User: What chemical problem does this site on the Spiroplasma BspA family leucine-rich repeat surface protein pose for a nanobody?

The target sequence is: MPKTIKEVPDKLPSEITSLNFMFLGASQFNQDLSTWDVSRVEDMVGTFANTLAFNQDISKWDSSKVVDMGYMFYKASLFNKDLSKWNVNEVLWHGWFAKNSEFENDPNKWPKFKN

The starting nanobody is: QVQLVESGGGLVQAGGSLRLSCAASGFISIYSTSYWYRQAPGKEREWVAAILPGLGVIEYADSVKGRFTISRDNAKNTVYLQMNSLKPEDTAVYYCYVSGRHGYWGQGTQVTVSA

Structure prediction before any mutation:
Amino acid sequence: MPKTIKEVPDKLPSEITSLNFMFLGASQFNQDLSTWDVSRVEDMVGTFANTLAFNQDISKWDSSKVVDMGYMFYKASLFNKDLSKWNVNEVLWHGWFAKNSEFENDPNKWPKFKN
Amino acid sequence: QVQLVESGGGLVQAGGSLRLSCAASGFISIYSTSYWYRQAPGKEREWVAAILPGLGVIEYADSVKGRFTISRDNAKNTVYLQMNSLKPEDTAVYYCYVSGRHGYWGQGTQVTVSA
Repeated sequence: MPKTIKEVPDKLPSEITSLNFMFLGASQFNQDLSTWDVSRVEDMVGTFANTLAFNQDISKWDSSKVVDMGYMFYKASLFNKDLSKWNVNEVLWHGWFAKNSEFENDPNKWPKFKN
Repeated sequence: QVQLVESGGGLVQAGGSLRLSCAASGFISIYSTSYWYRQAPGKEREWVAAILPGLGVIEYADSVKGRFTISRDNAKNTVYLQMNSLKPEDTAVYYCYVSGRHGYWGQGTQVTVSA
């Protein structure tokens, strides 16, 4: 079984192009990730799915190369920051983006997905 | 380092079936998410199906549910798309994409469905 992530470096290694399920089920994780350079990331599927404590402002993340955001905040208990200015022009799939989460209640804060 | 090669495309009459394969030449974690996308002439690339090991689920676009089946053979390092009851609107280049710490796109395989 993978262990729930508790702590991460303050910089994302430049070779990482996927945050696929990176914080799945993280119960205590709530570090500031604003210093992460995600400009090379293509996949954010399930990144914060089932998180219990995470609610850090990631609105400045450069999401311009992300192709997938399905399940990104699925069952995320607390997250509710404004992501409406994210560049999601390349996103091809965002199914269940915030299903069963606190973020589901504030769709005006979601990225402005094309369809 | 990893290359994905799709095969199994071709010309088929409406109502027919095809099985696409996507073989990886290199290490792919069994926890990586595997996807199929397609792009018809003059249209944006669209998502078709995904295997999401992080949630233990498989998802399909509404347009292909009940007709297409995605699967993965970890021993052969291969992702499949079984396409049944094909329609002319399924005509497209089909791409596989596999994502874990890194994302890899295949070069695509043409599927043409004639009336």

Advisor: The site is made of loops that mix aromatic side chains, such as target F21, Y71 and W93, with polar and acidic ones, such as S18, N20 and D43. A binder has to cover the former while replacing the hydrogen bonds that the latter lose when water is displaced. Every structure and binding effect described here is predicted rather than measured. Numbering runs sequentially along each chain, not by an antibody scheme.

User: Taking the starting nanobody as the baseline, what does L52F do in CDR2?

Advisor: It is favored by the calculation and becomes the baseline. Leucine lies against target F21, Y71 and W93; phenylalanine keeps these and reaches V45, so the larger, flat ring probably fills this hydrophobic patch better. Elsewhere, binder Y31 picks up target M1 and P2, and binder E59 hydrogen-bonds to W96, while binder Y35 loses W93.

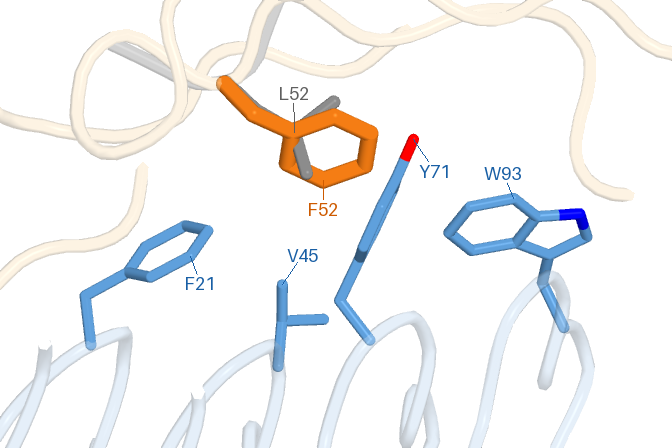
L52F beside target F21, V45, Y71 and W93, with the old side chain gray, the new one orange and target residues blue. Throughout, dashed lines are the polar contacts of just the one model drawn; the text follows the consensus of the predictions, so the two can differ.

User: What about Y97N in CDR3?

Advisor: This mutant is strongly disfavored by the calculation. Tyrosine rests against target D43, whereas with asparagine no reliable complex is predicted. A small amide may be unable to replace the ring's bulk.

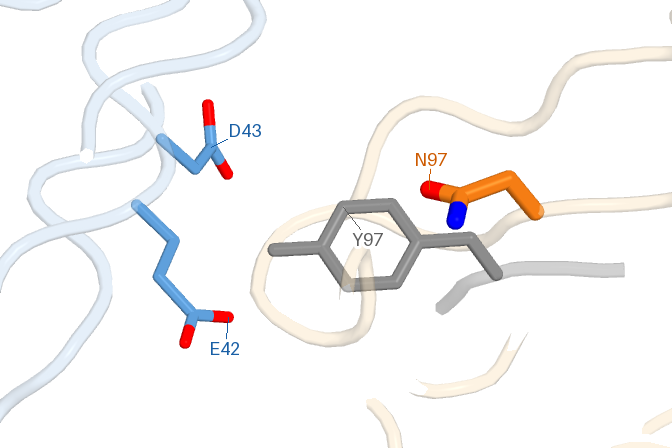
Y97N with target E42 and D43.

User: And a hydrophobic residue there, Y97L?

Advisor: It is far inferior by the score. The binder again lacks a dependable placement, suggesting that hydrophobicity alone cannot stand in for tyrosine beside target D43.

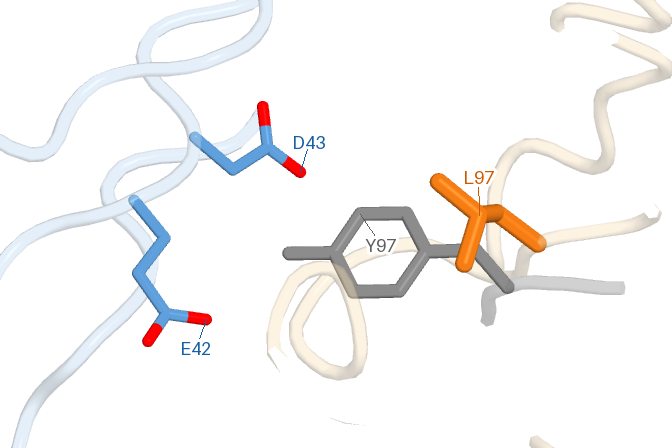
Y97L near target E42 and D43.

User: How does S99P fare, further along CDR3?

Advisor: Proline is computed to be very unfavorable. Serine hydrogen-bonds to target S18 and D43. Proline has no hydroxyl and restricts the backbone, and either could explain why the predicted binding mode becomes uncertain.

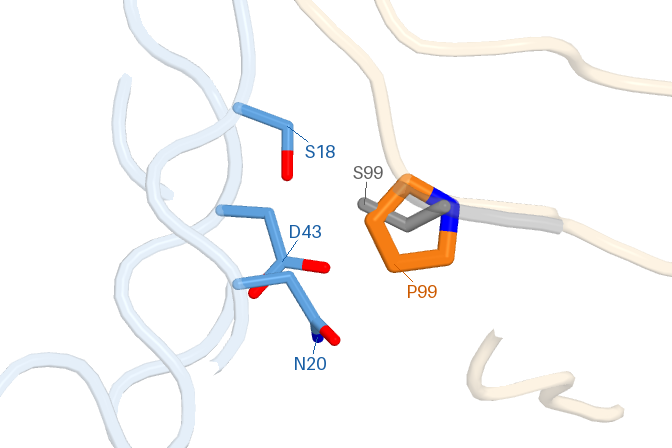
S99P laid onto the baseline pose, with target S18, N20 and D43.

User: What does S99G do?

Advisor: It too is heavily disfavored by the calculation, and yields no trustworthy complex. Glycine is flexible where proline is rigid, so their shared lack of a hydroxyl for target S18 and D43 is the simpler explanation.

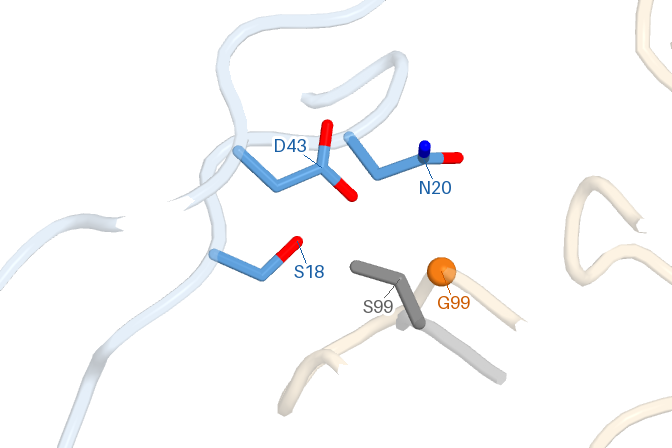
S99G with target S18, N20 and D43.

User: Back in CDR2, how does F52I compare?

Advisor: By the score, it is much inferior. Isoleucine retains target F21 and Y71 but gives up V45 and W93, and binder Y31 loses M1 and P2. A short side chain branching near the backbone apparently cannot span the patch.

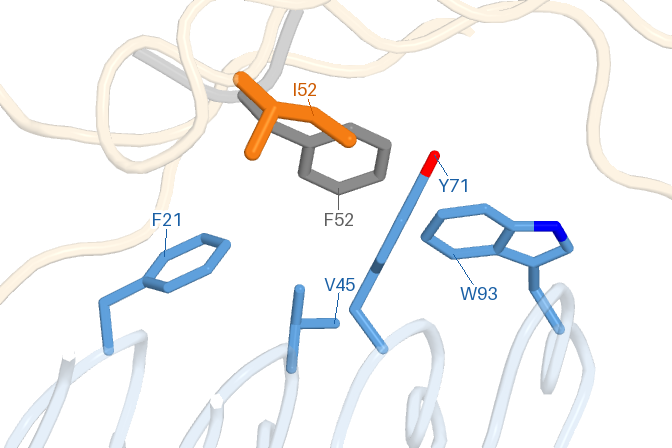
F52I among target F21, V45, Y71 and W93.

User: And a larger ring, F52W?

Advisor: Tryptophan is sharply disfavored by the calculation, with no convincing docked arrangement. The space that phenylalanine occupies among target F21, V45, Y71 and W93 may be too tight for a fused ring.

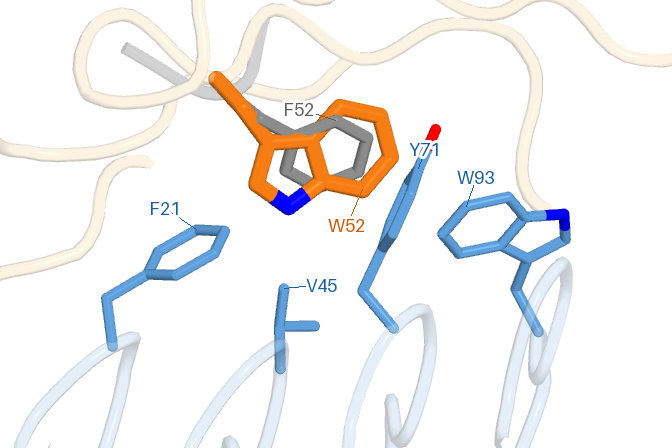
F52W superimposed on the baseline pose, with target F21, V45, Y71 and W93.

User: What happens with Y31S in CDR1?

Advisor: The substitution is computed to be highly unfavorable. Tyrosine lies against target M1 and P2 and hydrogen-bonds to the M1 backbone. Serine presumably lacks that reach, and the complex is no longer predicted with confidence.

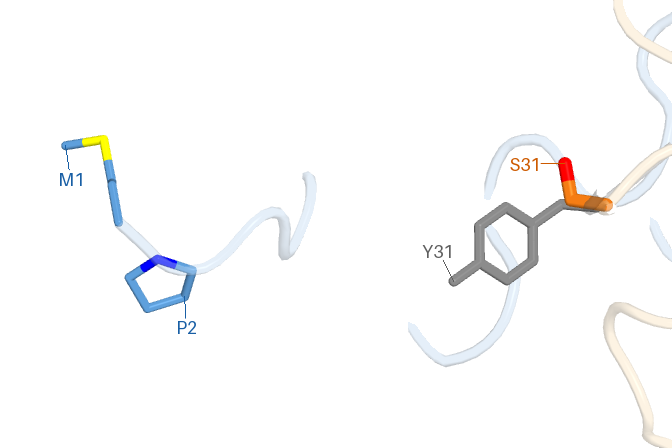
Y31S beside target M1 and P2.

User: How about Y97H, which keeps a ring?

Advisor: Histidine is markedly inferior by the score and leaves the binder's placement in doubt. Its smaller, more polar ring does not seem to reproduce what tyrosine provides next to target D43.

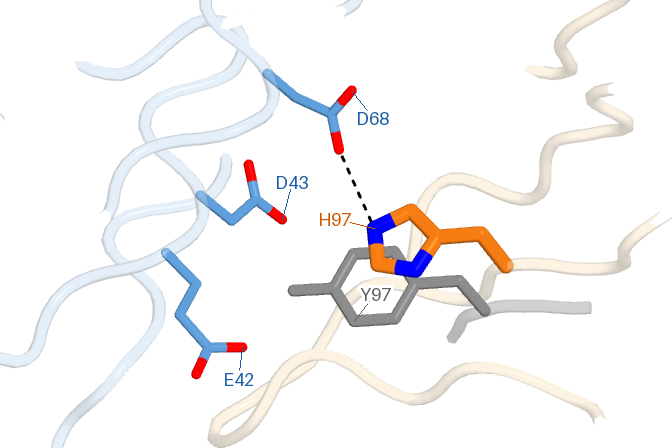
Y97H with target E42, D43 and D68.

User: What is the prediction for Y31I?

Advisor: It is strongly disfavored by the calculation. Tyrosine's contacts with target M1 and P2 disappear, and isoleucine finds no consistent partner in their place.

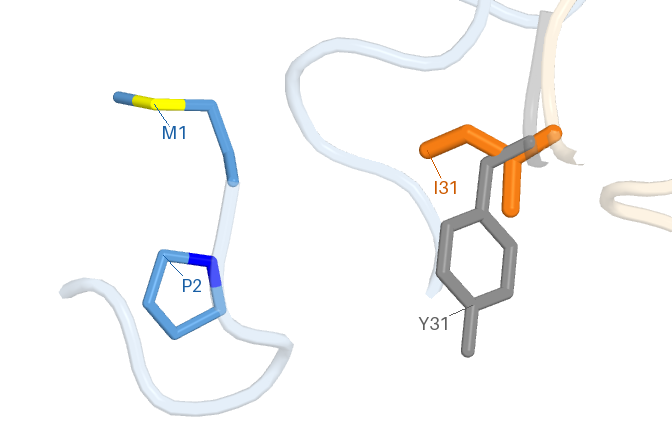
Y31I near target M1 and P2.

User: And Y31M?

Advisor: Methionine is about level by the score, so the baseline keeps Y31. It makes no persistent target contact either, so losing M1 and P2 cannot by itself explain the serine and isoleucine results. A long side chain might support CDR1's shape, but the contacts do not settle this.

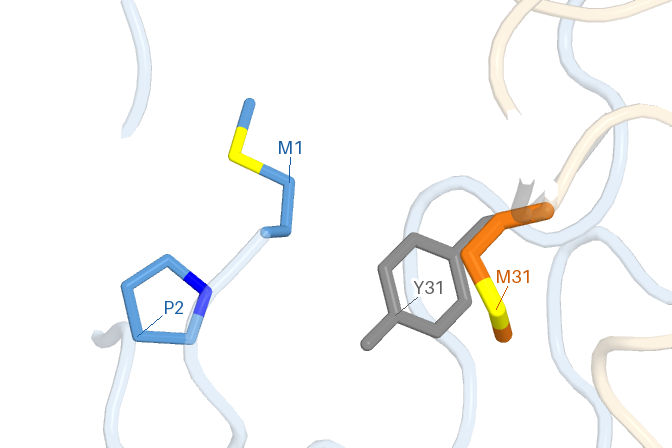
Y31M with target M1 and P2.

User: What does E59V do in CDR2?

Advisor: It is computed to be very unfavorable, with no reliable pose. Glutamate lies along target Y71 and W93 and hydrogen-bonds to Y71 and W96. Aromatic side chains can be polar partners too, through tyrosine's hydroxyl and tryptophan's NH, and valine cannot accept their hydrogen bonds.

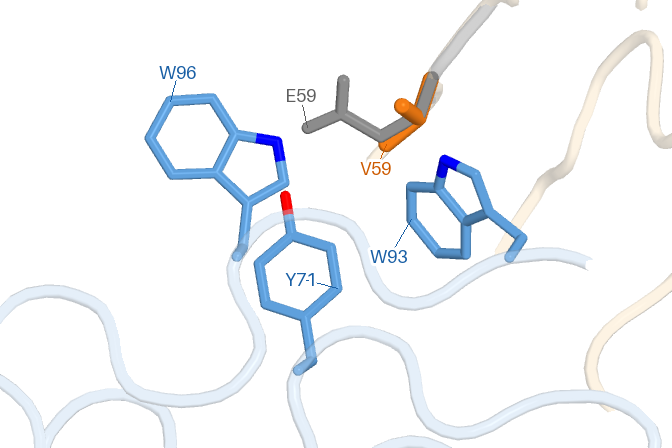
E59V laid onto the baseline pose, with target Y71, W93 and W96.

User: What about G54E, in the same loop?

Advisor: This mutant is superior by the score, giving a new baseline of L52F+G54E. Glycine only grazes target M1 and L24, while glutamate packs against F21 and L24. No salt bridge appears, so its methylene groups may matter more than its charge. Binder W47 also gains L92 and a hydrogen bond to D68, while binder Y31 loses P2.

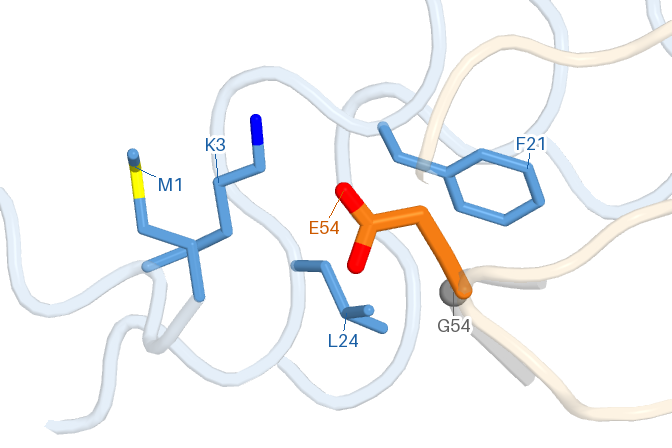
G54E with target M1, K3, F21 and L24.

User: On that baseline, how does Y97I do?

Advisor: Isoleucine is computed to be strongly unfavorable and gives no credible complex. Tyrosine now just brushes target E42 and D43, so direct contact hardly explains such a loss. The ring may help organize the nanobody's own binding face.

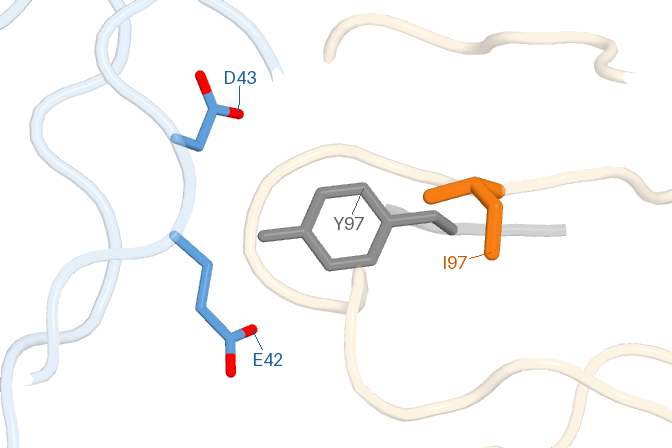
Y97I beside target E42 and D43.

User: And a positive charge, Y97K?

Advisor: It is far inferior by the score. Lysine does form a salt bridge with target D43, and binder L55 gains L24. However, binder Y35 loses V45, and the hydrogen bonds from binder E59 to W96 and binder S99 to S18 disappear. The ion pair seemingly cannot repay that wider disturbance.

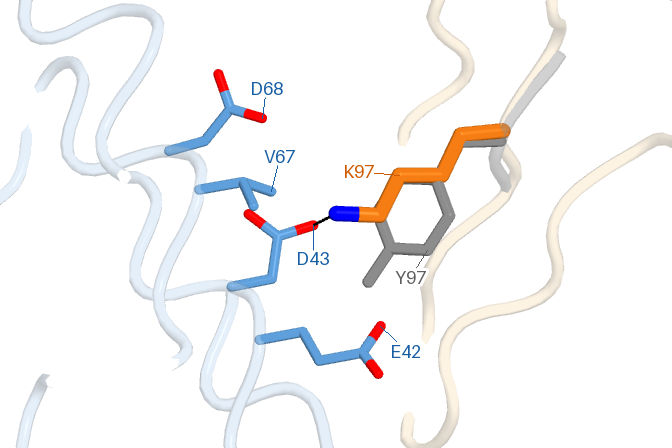
Y97K with target E42, D43, V67 and D68.

User: What does T33S change in CDR1?

Advisor: It is computed to be favorable and joins the baseline, now T33S+L52F+G54E. Both threonine and serine hydrogen-bond to target N20, so the contacts do not account for the gain. Removing the methyl group might ease crowding.

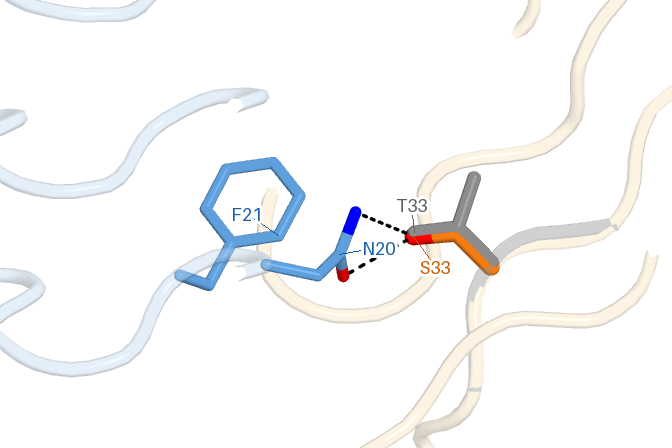
T33S near target N20 and F21.

User: How does F52Q fare?

Advisor: Glutamine is heavily disfavored by the calculation, and the docking becomes uncertain. A flexible amide is probably a poor replacement for a ring nestled among target F21, V45, Y71 and W93.

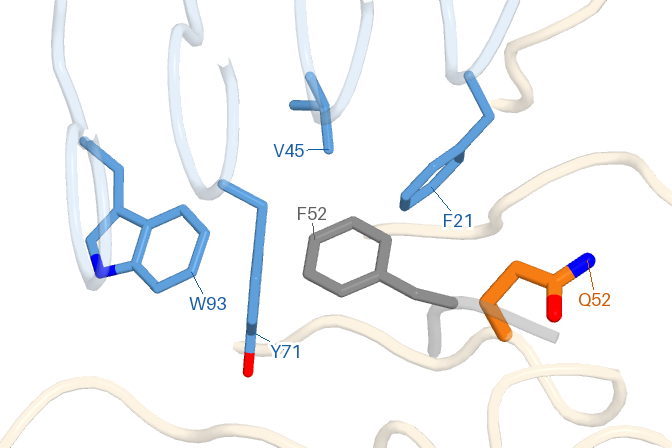
F52Q superimposed on the baseline pose, with target F21, V45, Y71 and W93.

User: What does S99G do on the present baseline?

Advisor: It is inferior by the score, though less severely than before. Serine's hydrogen bonds to target S18 and D43 give way to glancing contact with those residues and N20. Binder Y97 now hydrogen-bonds to D43, binder E54 packs against L24 and binder H102 against E15, which may partly compensate.

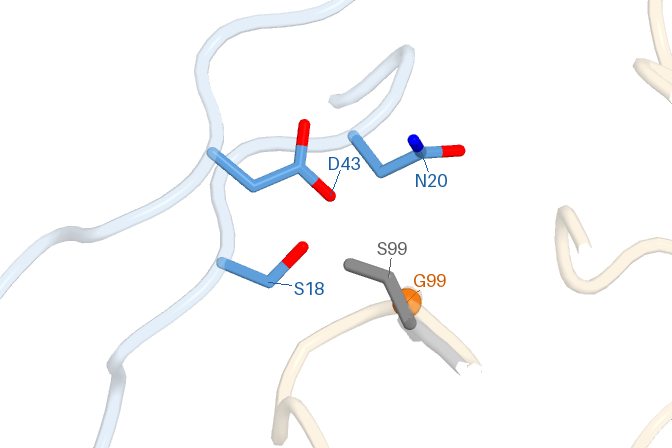
S99G beside target S18, N20 and D43.

User: And H102F in CDR3?

Advisor: It is computed to be roughly neutral, and the baseline keeps histidine. Hydrogen bonds to target T17 and the E15 backbone are exchanged for packing against E15 and I16, apparently an even trade.

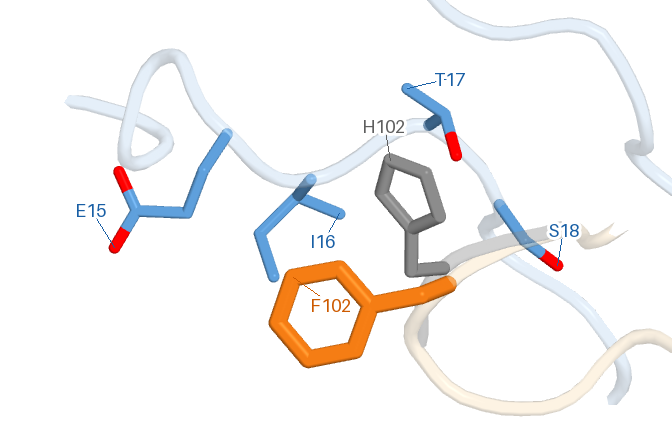
H102F with target E15, I16, T17 and S18.

User: Which design is best overall?

Advisor: T33S+L52F+G54E, which is far superior to the start by the score and has a confidently predicted interface.

Its sequence is: QVQLVESGGGLVQAGGSLRLSCAASGFISIYSSSYWYRQAPGKEREWVAAIFPELGVIEYADSVKGRFTISRDNAKNTVYLQMNSLKPEDTAVYYCYVSGRHGYWGQGTQVTVSA

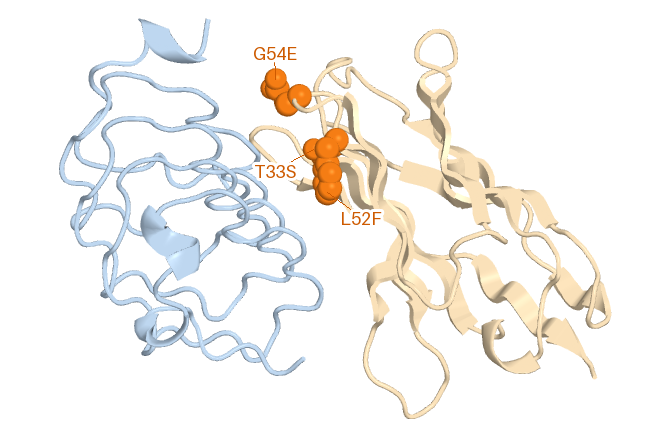
The whole final complex, with the target pale blue, the binder pale orange and the side chains that differ from the start as orange spheres.

User: What does this target want from a binder?

Advisor: The predictions favor closely fitted packing on the aromatic patch, flanked by hydrogen bonds. Binder position 52 prefers phenylalanine against target F21, V45, Y71 and W93; leucine does less well, and isoleucine, tryptophan and glutamine much less. Binder E54 adds cover over F21, while binder E59 supplies acceptors for Y71 and W96.

On the polar side, they favor small hydroxyl side chains: binder S33 for target N20, and binder S99 for S18 and D43. Binder residues 100, 101 and 103 add backbone hydrogen bonds around T17 and S18. In the framework, binder Y35 bonds to N20 and D43, binder W47 covers L92 and W93, and binder E44 pairs with K114, though none of these framework positions is varied here.

Binder position 97 prefers tyrosine to every alternative tried, despite its modest contact. There is some latitude at 31, for tyrosine or methionine, and at 102, for histidine or phenylalanine. The predictions argue against serine or isoleucine at 31, valine at 59, glycine or proline at 99, and trading the ring at 97 for a salt bridge.